Target, dTDP-4-dehydrorhamnose 3,5-epimerase: MNFTPTPLSSSYLIDLNPFQDERGWFARYFSKDLFEQIGHTKEWVQMNHSVTYKKGTIRGMHFQVKPYREVKMVRCIAGSVYDVIVDLREGSPTFLQWYGVELSAANRRMLYIPEGFAHGFQCLADNCELLYHHTEFYTPAAEAGLRYNDPLLNIAWPLPVTLLSPRDEKHPYLTEDFKGI

Starting design, a 92-residue minibinder: DDDDDEDEEILLKLFLEHIEAVAEFRKLLKDNPDIKKEFFKFLKKLDKDESQEENAEKIQKFFKKKGREDFLEAFSEIHEVNLKIQDVARRR

The predicted pose of the binder on its target:
């Protein structure tokens, strides 16, 4: 298991090291002792599984505000997504900057997303499946978002958007007085 | 795969360029609070259903009308780097 820092501090790409034989492969994708290397100390308290049917669908940009911020870890187990994170940490040298990467069943990569980030993705194929790991419970009162096409974030989505939920359609643009989360 | 490794290296360089360009643009906004205020009022008027390319052109025109070549150049660099990132991401 290899941890590679992204350009946005405390976020990591995680590459697995599977054992391969004639039956297939086996990989450990979480180990508490290994994740201590990147400063991960909180427990995963919720895990989610999603299926997104249509290529070009965007989900995001999602986050929870204080005191319900979360670390999130995401992997794609079917299809392929362009997974995007945005640094919303007050005082960060990379505040309001985004990073995107392909996560797929084929590459088996995971993205480790610290507290204070927004998260979203675009399906690069039909029938994409993600597994999500969270250090905080889903808390509707703390749930917030930013619109996927915010002109200041200026996320370079690889495809035209094909579908948004009503909730994601209604996310606001950044305001001048936005201080982070 | 050699193509995947090359694309990852290209994308890393492009993201580092993007960070530098955004930092320059944000410094210009911080140093020019009246322009910052007008810029956010302008962004609020953008059609949420317009393409990124159309919105980028409108932002470039906004700074051109202000006579601020420094803002125009800084934003145009962000947009050019974004187009390169998008192009590499689409090749997958």
């Amino acid at each position: 298991m290899n941890f590679t820092p992204t350009p946005l501090s405390s976020s990591y790409l995680i590459d697995l090291n599977p054992f391969q034989d004639e039956r297939g492969w086996f990989a450990r994708y979480f180990s508490k002792d290994l994740f201590e290397q990147i400063g991960h100390t909180k427990e995963w308290v919720q895990m989610n599984h999603s299926v997104t049917y249509k290529k070009g669908t965007i989900r995001g940009m999602h986050f929870q505000v204080k005191p319900y911020r979360e670390v999130k870890m995401v992997r794609c187990i079917a299809g392929s997504v362009y997974d995007v994170i945005v640094d919303l940490r007050e005082g960060s040298p990379t505040f309001l900057q985004w990073y995107g990467v392909e996560l797929s069943a084929a590459n088996r990569r995971m993205l480790y997303i610290p507290e204070g980030f927004a998260h979203g993705f675009q399906c690069l194929a039909d029938n994409c499946e993600l597994l999500y790991h969270h250090t905080e419970f889903y808390t509707p009162a703390a749930e917030a978002g930013l619109r996927y096409n915010d002109p200041l974030l200026n996320i370079a989505w690889p495809l035209p958007v094909t579908l948004l939920s009503p909730r994601d359609e209604k996310h606001p643009y950044l305001t001048e007085d936005f201080k982070g989360i | 795969d050699d193509d995947d490794d090359e694309d990852e290296e290209i994308l890393l360089k492009l993201f580092l360029e993007h960070i530098e360009a955004v930092a320059e643009f944000r410094k210009l906004l911080k140093d020019n609070p009246d322009i910052k205020k007008e810029f956010f009022k302008f962004l609020k008027k953008l059609d949420k259903d317009e393409s990124q390319e159309e919105n980028a052109e409108k932002i470039q025109k906004f700074f051109k009308k202000k006579g601020r070549e420094d803002f125009l150049e800084a934003f145009s660099e962000i947009h050019e780097v974004n187009l390169k990132i998008q192009d590499v991401a689409r090749r997958r």

The binder's helix 1 lies against target P7 and the stretch from T94 to G100. Helix 2 and the following loop meet target R147 to L152 and Y173 to E176, while helix 4 runs along target N154 to P158 and reaches Y82. All structures and binding outcomes here come from computation, not measurement. Each trial makes changes to the binder in the template, meaning the best design so far.

Problem 1. Which label fits the predicted effect of R26Q/E50A: beneficial, detrimental, or neutral?

Solution. Beneficial, and this variant becomes the template. In helix 1, R26 rests against target F95, whereas Q26 hydrogen-bonds to its backbone, a job that suits a neutral amide. Loop position 50 only grazes target N149 either way. Binder Q52 also gains a bond to the target N154 backbone. The new bonds may explain the gain, but neither change is tested alone.

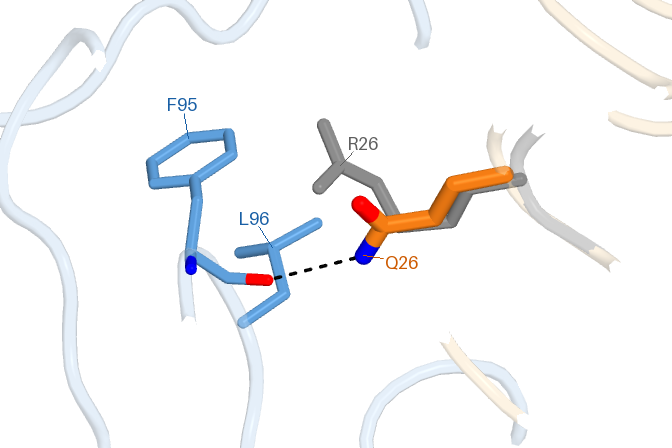
R26Q beside target F95 and L96, with the old side chain gray, the new one orange and target residues blue. Only one of the repeated predictions is pictured each time, with dashes for its possible hydrogen bonds; the description keeps to bonds found in a majority of the models.

Problem 2. Is F15L/Q26R predicted to strengthen or weaken binding?

Solution. To weaken it greatly. In helix 1, F15 covers target W98, Y99 and G100, and the smaller leucine misses G100. R26 keeps the bond to the target F95 backbone, while binder Q52 and N82 lose theirs to the target N154 backbone. With other contacts gained, the size of the drop is hard to explain.

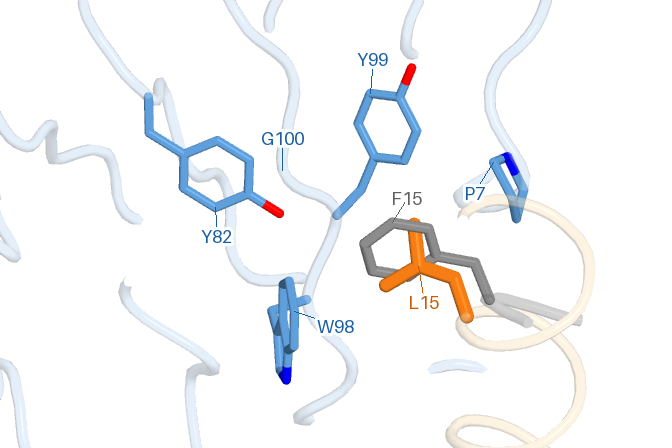
F15L with target P7, Y82, W98, Y99 and G100.

Problem 3. What is the predicted verdict on Q26K/L46F: a help, a hindrance, or neither?

Solution. A hindrance. K26 still bonds to the target F95 backbone, and loop residue 46 still lies on target P151. Only binder Q52's bond to the target N154 backbone disappears, so the contacts say little about the cause.

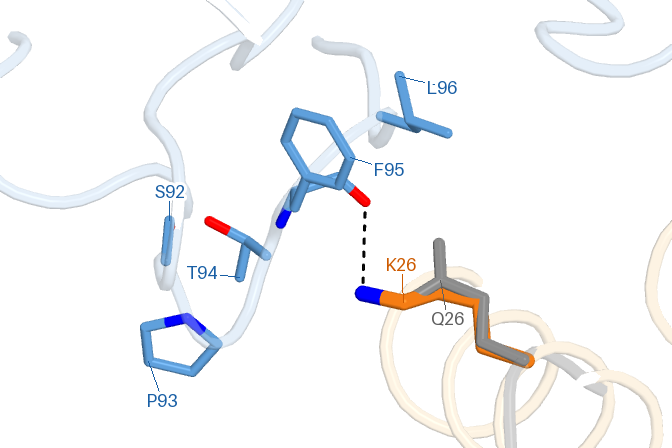
Q26K beside the target stretch from S92 to L96.

Problem 4. Is F40I/L43I expected to be a weaker or stronger partner for the target?

Solution. Much weaker, it appears. In helix 2, F40 spans target L152, T175 and E176, but isoleucine falls short of T175, and binder K36 leaves target E176. I43 keeps target P151 and adds L152. Side chains branched close to the backbone may fit this patch poorly, and they also favor helices less than leucine does.

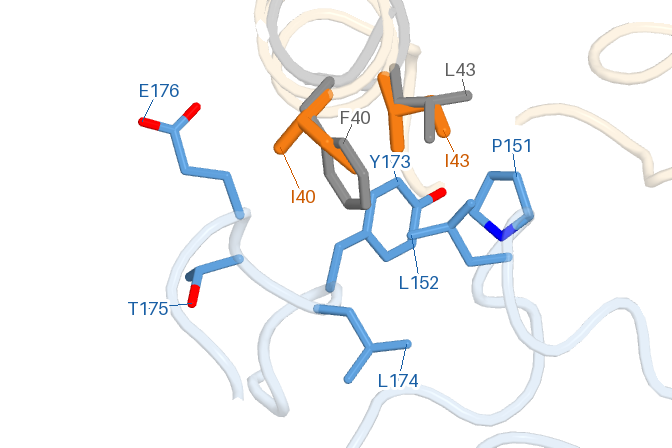
F40I and L43I with target P151, L152 and Y173 to E176.

Problem 5. Is I19K/R92G predicted to be beneficial, detrimental, or neutral?

Solution. Detrimental. K19 in helix 1 keeps isoleucine's contacts with target T94 and Q97 but loses P7, whose ring suits a nonpolar neighbor. At the binder's end, glycine removes the salt bridge to target E102. Either loss could matter.

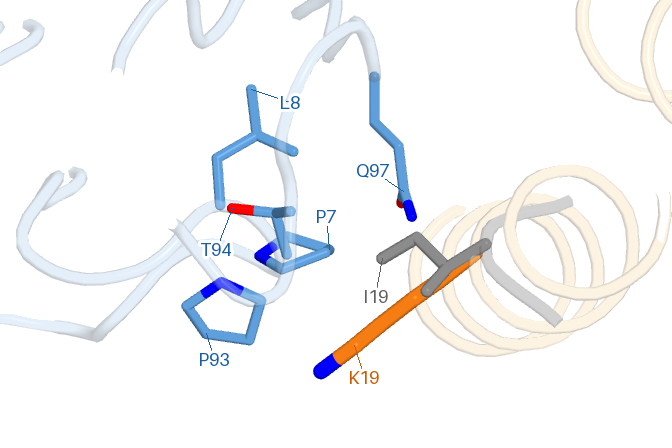
I19K among target P7, L8, P93, T94 and Q97.

Problem 6. Does H18R/A89M strengthen or weaken predicted binding?

Solution. It strengthens it, so the template now carries H18R/R26Q/E50A/A89M. In helix 1, R18 gives up histidine's hydrogen bond to target Q97, stays against W98, and bonds to the backbone of L153 and N154. Arginine's long reach and multiple donors suit backbone carbonyls. In helix 4, M89 keeps alanine's contact with target Y82 and extends its nonpolar chain to P158. Both changes plausibly contribute.

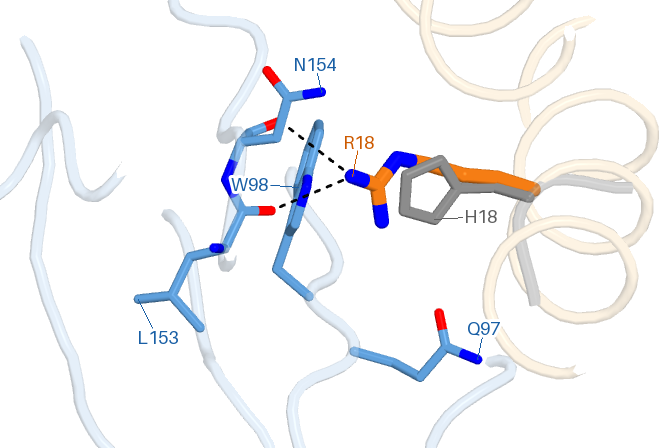
H18R with target Q97, W98, L153 and N154.

Problem 7. Would you expect E73K/Q86R to help binding, hinder it, or neither?

Solution. Neither, really, in the prediction, and the template stays. Both positions are in helix 4, where residue 73 has no lasting target contact with either charge. R86 stays on target A156 and trades glutamine's bond to the W157 backbone for packing against that residue, apparently an even exchange.

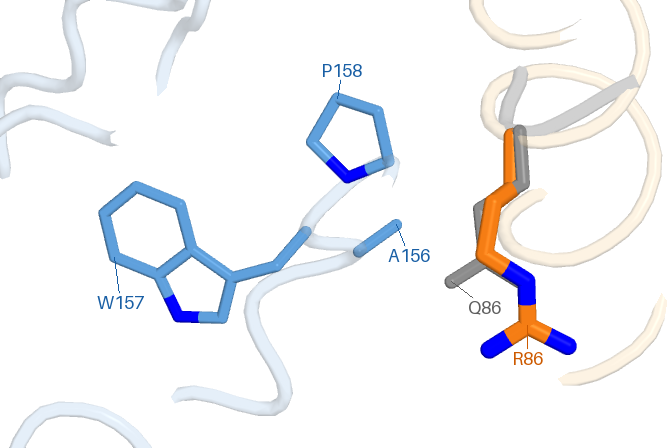
Q86R beside target A156, W157 and P158.

Problem 8. Does L43Y/Q86R make a weaker or stronger predicted partner?

Solution. Weaker, it appears. Y43 in helix 2 keeps target P151, adds packing on L152 and Y173, and hydrogen-bonds to D150 and the L152 backbone. However, binder L46 leaves target P151, binder R18 loses the target N154 backbone, and R86 only brushes target A156 and W157. Since Q86R is tolerated in trial 7, the bulky tyrosine is the likelier cause, perhaps by displacing its neighbors.

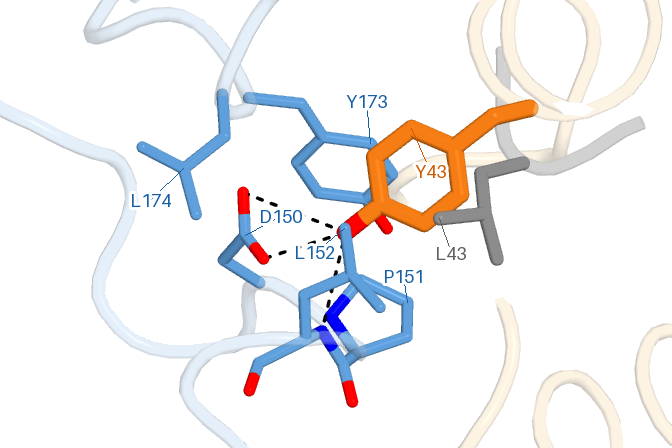
L43Y with target D150, P151, L152, Y173 and L174.

Problem 9. Choose a predicted label for Q52Y/I85Y: beneficial, detrimental, or neutral.

Solution. Strongly detrimental. Q52 in helix 3 and I85 in helix 4 make only glancing contact in the template. Y52 bonds to target N154, while Y85 lies against target Y82 and W98 and bonds to Y82 and the G100 backbone. Meanwhile, binder R18 and N82 each lose a bond to target N154. The added rings may disrupt a better existing arrangement.

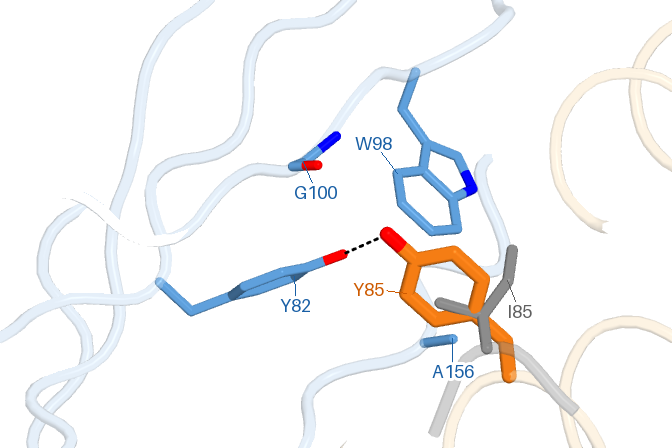
I85Y with target Y82, W98, G100 and A156.

Problem 10. Is I19Q/I78Y predicted to strengthen or weaken binding?

Solution. To weaken it greatly. Q19 loses target P7 and only skims T94 and Q97, and binder L12 and L16 also leave P7. In helix 4, where I78 hardly reaches target N154, Y78 packs against it and bonds to the L152 and L153 backbone. Binder R18 loses its bond to target L153, suggesting competition there alongside a loosened helix 1.

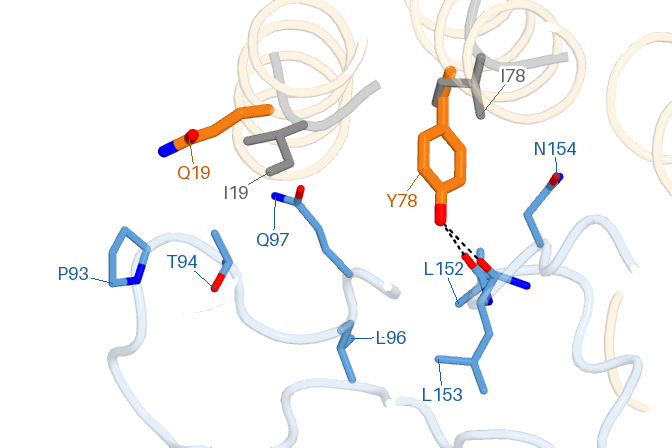
I19Q and I78Y with target P93, T94, L96, Q97 and L152 to N154.

Problem 11. What verdict does the prediction give R18M/I19Q: a help, a hindrance, or neither?

Solution. A hindrance. M18 still lies on target W98 but has no donors for the L153 and N154 backbone. This time Q19 keeps target P7 and Q97 and even bonds to the P7 backbone, yet it loses T94. Both the missing arginine bonds and the lost nonpolar side chain at 19 may contribute.

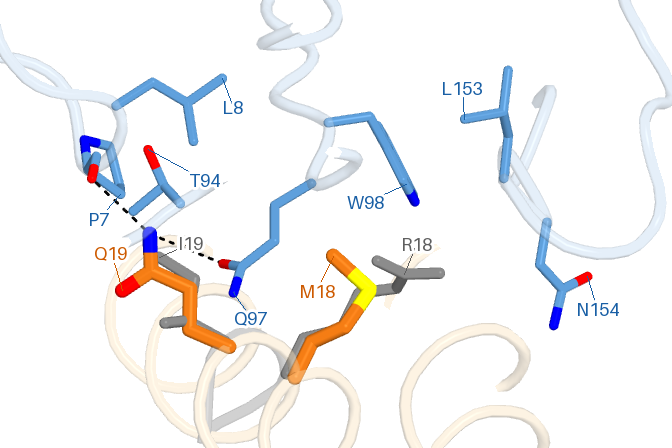
R18M and I19Q with target P7, L8, T94, Q97, W98, L153 and N154.

Problem 12. Is F15Y/A23P a weaker or stronger partner, as modelled?

Solution. Far weaker, and its position on the target is too uncertain to read contacts from. In the template, F15 covers target W98 to G100 and A23 grazes Q97. Proline lacks the backbone NH that a helix needs and may distort helix 1, though tyrosine's added hydroxyl could also be responsible.

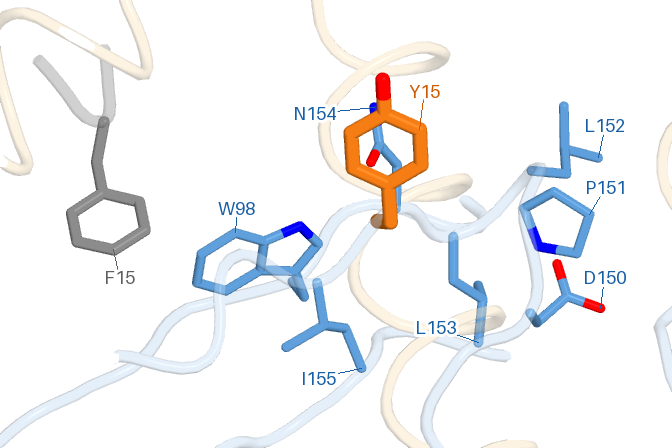
F15Y, laid onto the template's pose, with target W98 and D150 to I155.

Problem 13. Which predicted label suits F39Q/F40L: beneficial, detrimental, or neutral?

Solution. Detrimental. In helix 2, Q39 gives up phenylalanine's light touch on target L152. L40 holds target L152 and E176 but, like isoleucine, misses T175. Binder Q26 and K48 also lose bonds to target F95 and R147, respectively. A smaller residue at 40 may seat the binder less well.

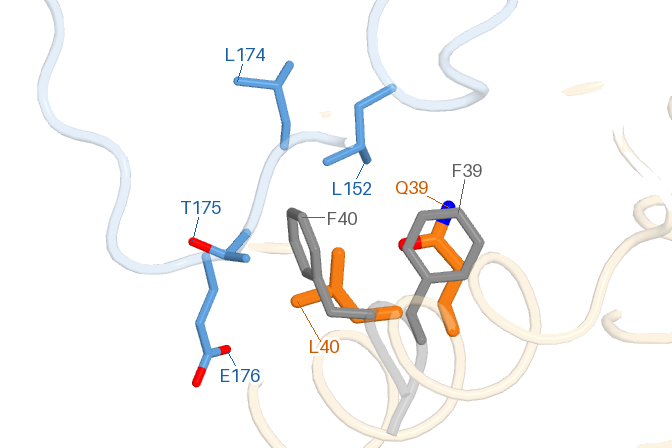
F39Q and F40L with target L152, L174, T175 and E176.

Problem 14. Should F40L/R90P strengthen or weaken predicted binding?

Solution. It weakens it. L40 again misses target T175, and binder K36 leaves target E176. Near the end of helix 4, R90 packs against target P158 and bonds to its backbone, whereas proline loses both and touches E102 instead. The recurring T175 loss suggests that F40's broad ring matters, although its replacement is never tested alone.

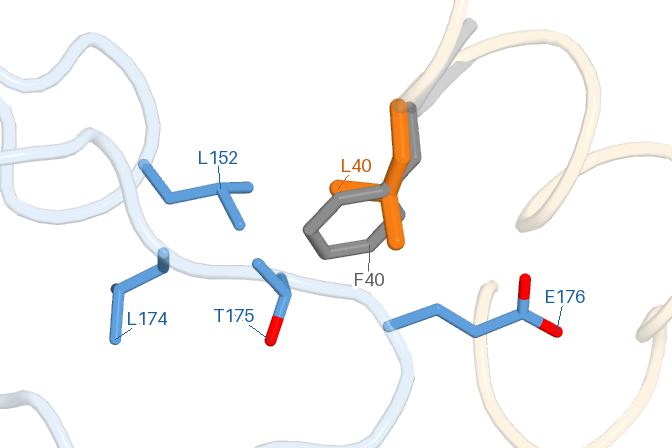
F40L beside target L152, L174, T175 and E176.

Problem 15. Is F15Q/E38A a predicted help, a hindrance, or neither?

Solution. Neither, really, so the template stands. Q15 keeps target Y99 but loses W98 and G100, while position 38 in helix 2 makes no regular target contact either way. The contacts do not explain this tolerance. Unless alanine compensates, the ring at 15 is dispensable, which cautions against blaming trial 2 on its loss.

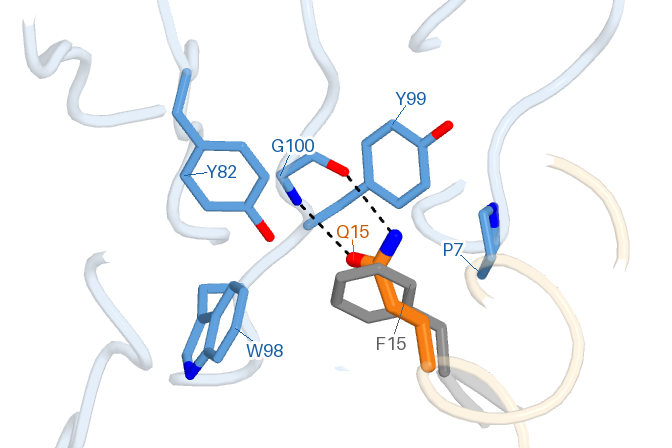
F15Q with target P7, Y82, W98, Y99 and G100.

Problem 16. Is R18F/Q26D predicted to be a weaker or stronger partner?

Solution. Far weaker, with no reliable placement on the target. Phenylalanine cannot supply R18's bonds to the target L153 and N154 backbone, and charged aspartate lacks the amide donor Q26 offers near target F95. Losing both helix 1 anchors is a plausible cause, inferred from chemistry alone.

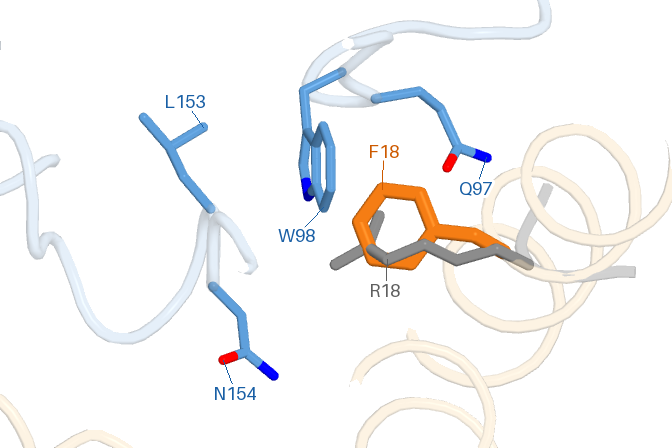
R18F, laid onto the template's pose, with target Q97, W98, L153 and N154.

Problem 17. Label the predicted effect of R18F/V22G: beneficial, detrimental, or neutral?

Solution. Strongly detrimental. F18 lies against target Q97 and W98 but loses the L153 and N154 backbone bonds. G22 gives up most of valine's contact with target Q97 and may loosen helix 1. Binder Q26 and K48 also let go of target F95 and R147, respectively. Nonpolar packing at 18 seems a poor substitute for arginine, though glycine may share the blame.

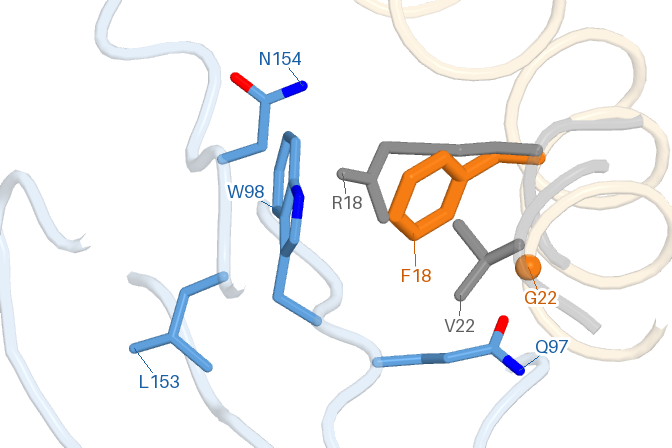
R18F and V22G with target Q97, W98, L153 and N154.

The best design overall is H18R/R26Q/E50A/A89M, from trial 6. It is predicted to bind far better than the start, with a confidently modelled interface.

Final design: DDDDDEDEEILLKLFLERIEAVAEFQKLLKDNPDIKKEFFKFLKKLDKDASQEENAEKIQKFFKKKGREDFLEAFSEIHEVNLKIQDVMRRR

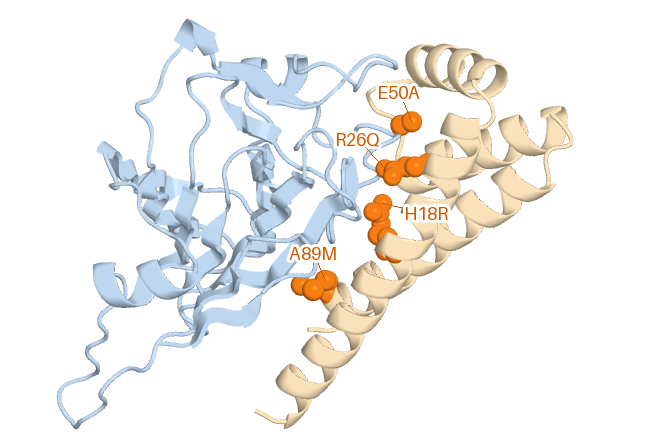
The final complex, with the target pale blue, the binder pale orange and side chains that differ from the start as orange spheres.

Because the changes come in pairs, preferences at single positions remain inferences. The predictions favor hydrogen bonds to the target's exposed backbone: binder R18 to L153 and N154, Q26 to F95, N82 to N154, and R90 to P158. They also favor fitted nonpolar side chains: binder I19 against target P7, T94 and Q97, V22 on Q97, F40 across L152, T175 and E176, L43 on P151, and M89 on Y82 and P158. Salt bridges from binder E8, D49 and R92 to target R109, R147 and E102, respectively, complete the interface. Binder positions 15 and 86 appear to tolerate glutamine and arginine, respectively.

The predictions disfavor designs with a nonpolar residue at binder position 18, a polar one at 19, a smaller one at 40, or proline or glycine at the helical positions tried. They also disfavor those with added tyrosines at 43, 52, 78 or 85, where new contacts come at the expense of existing ones.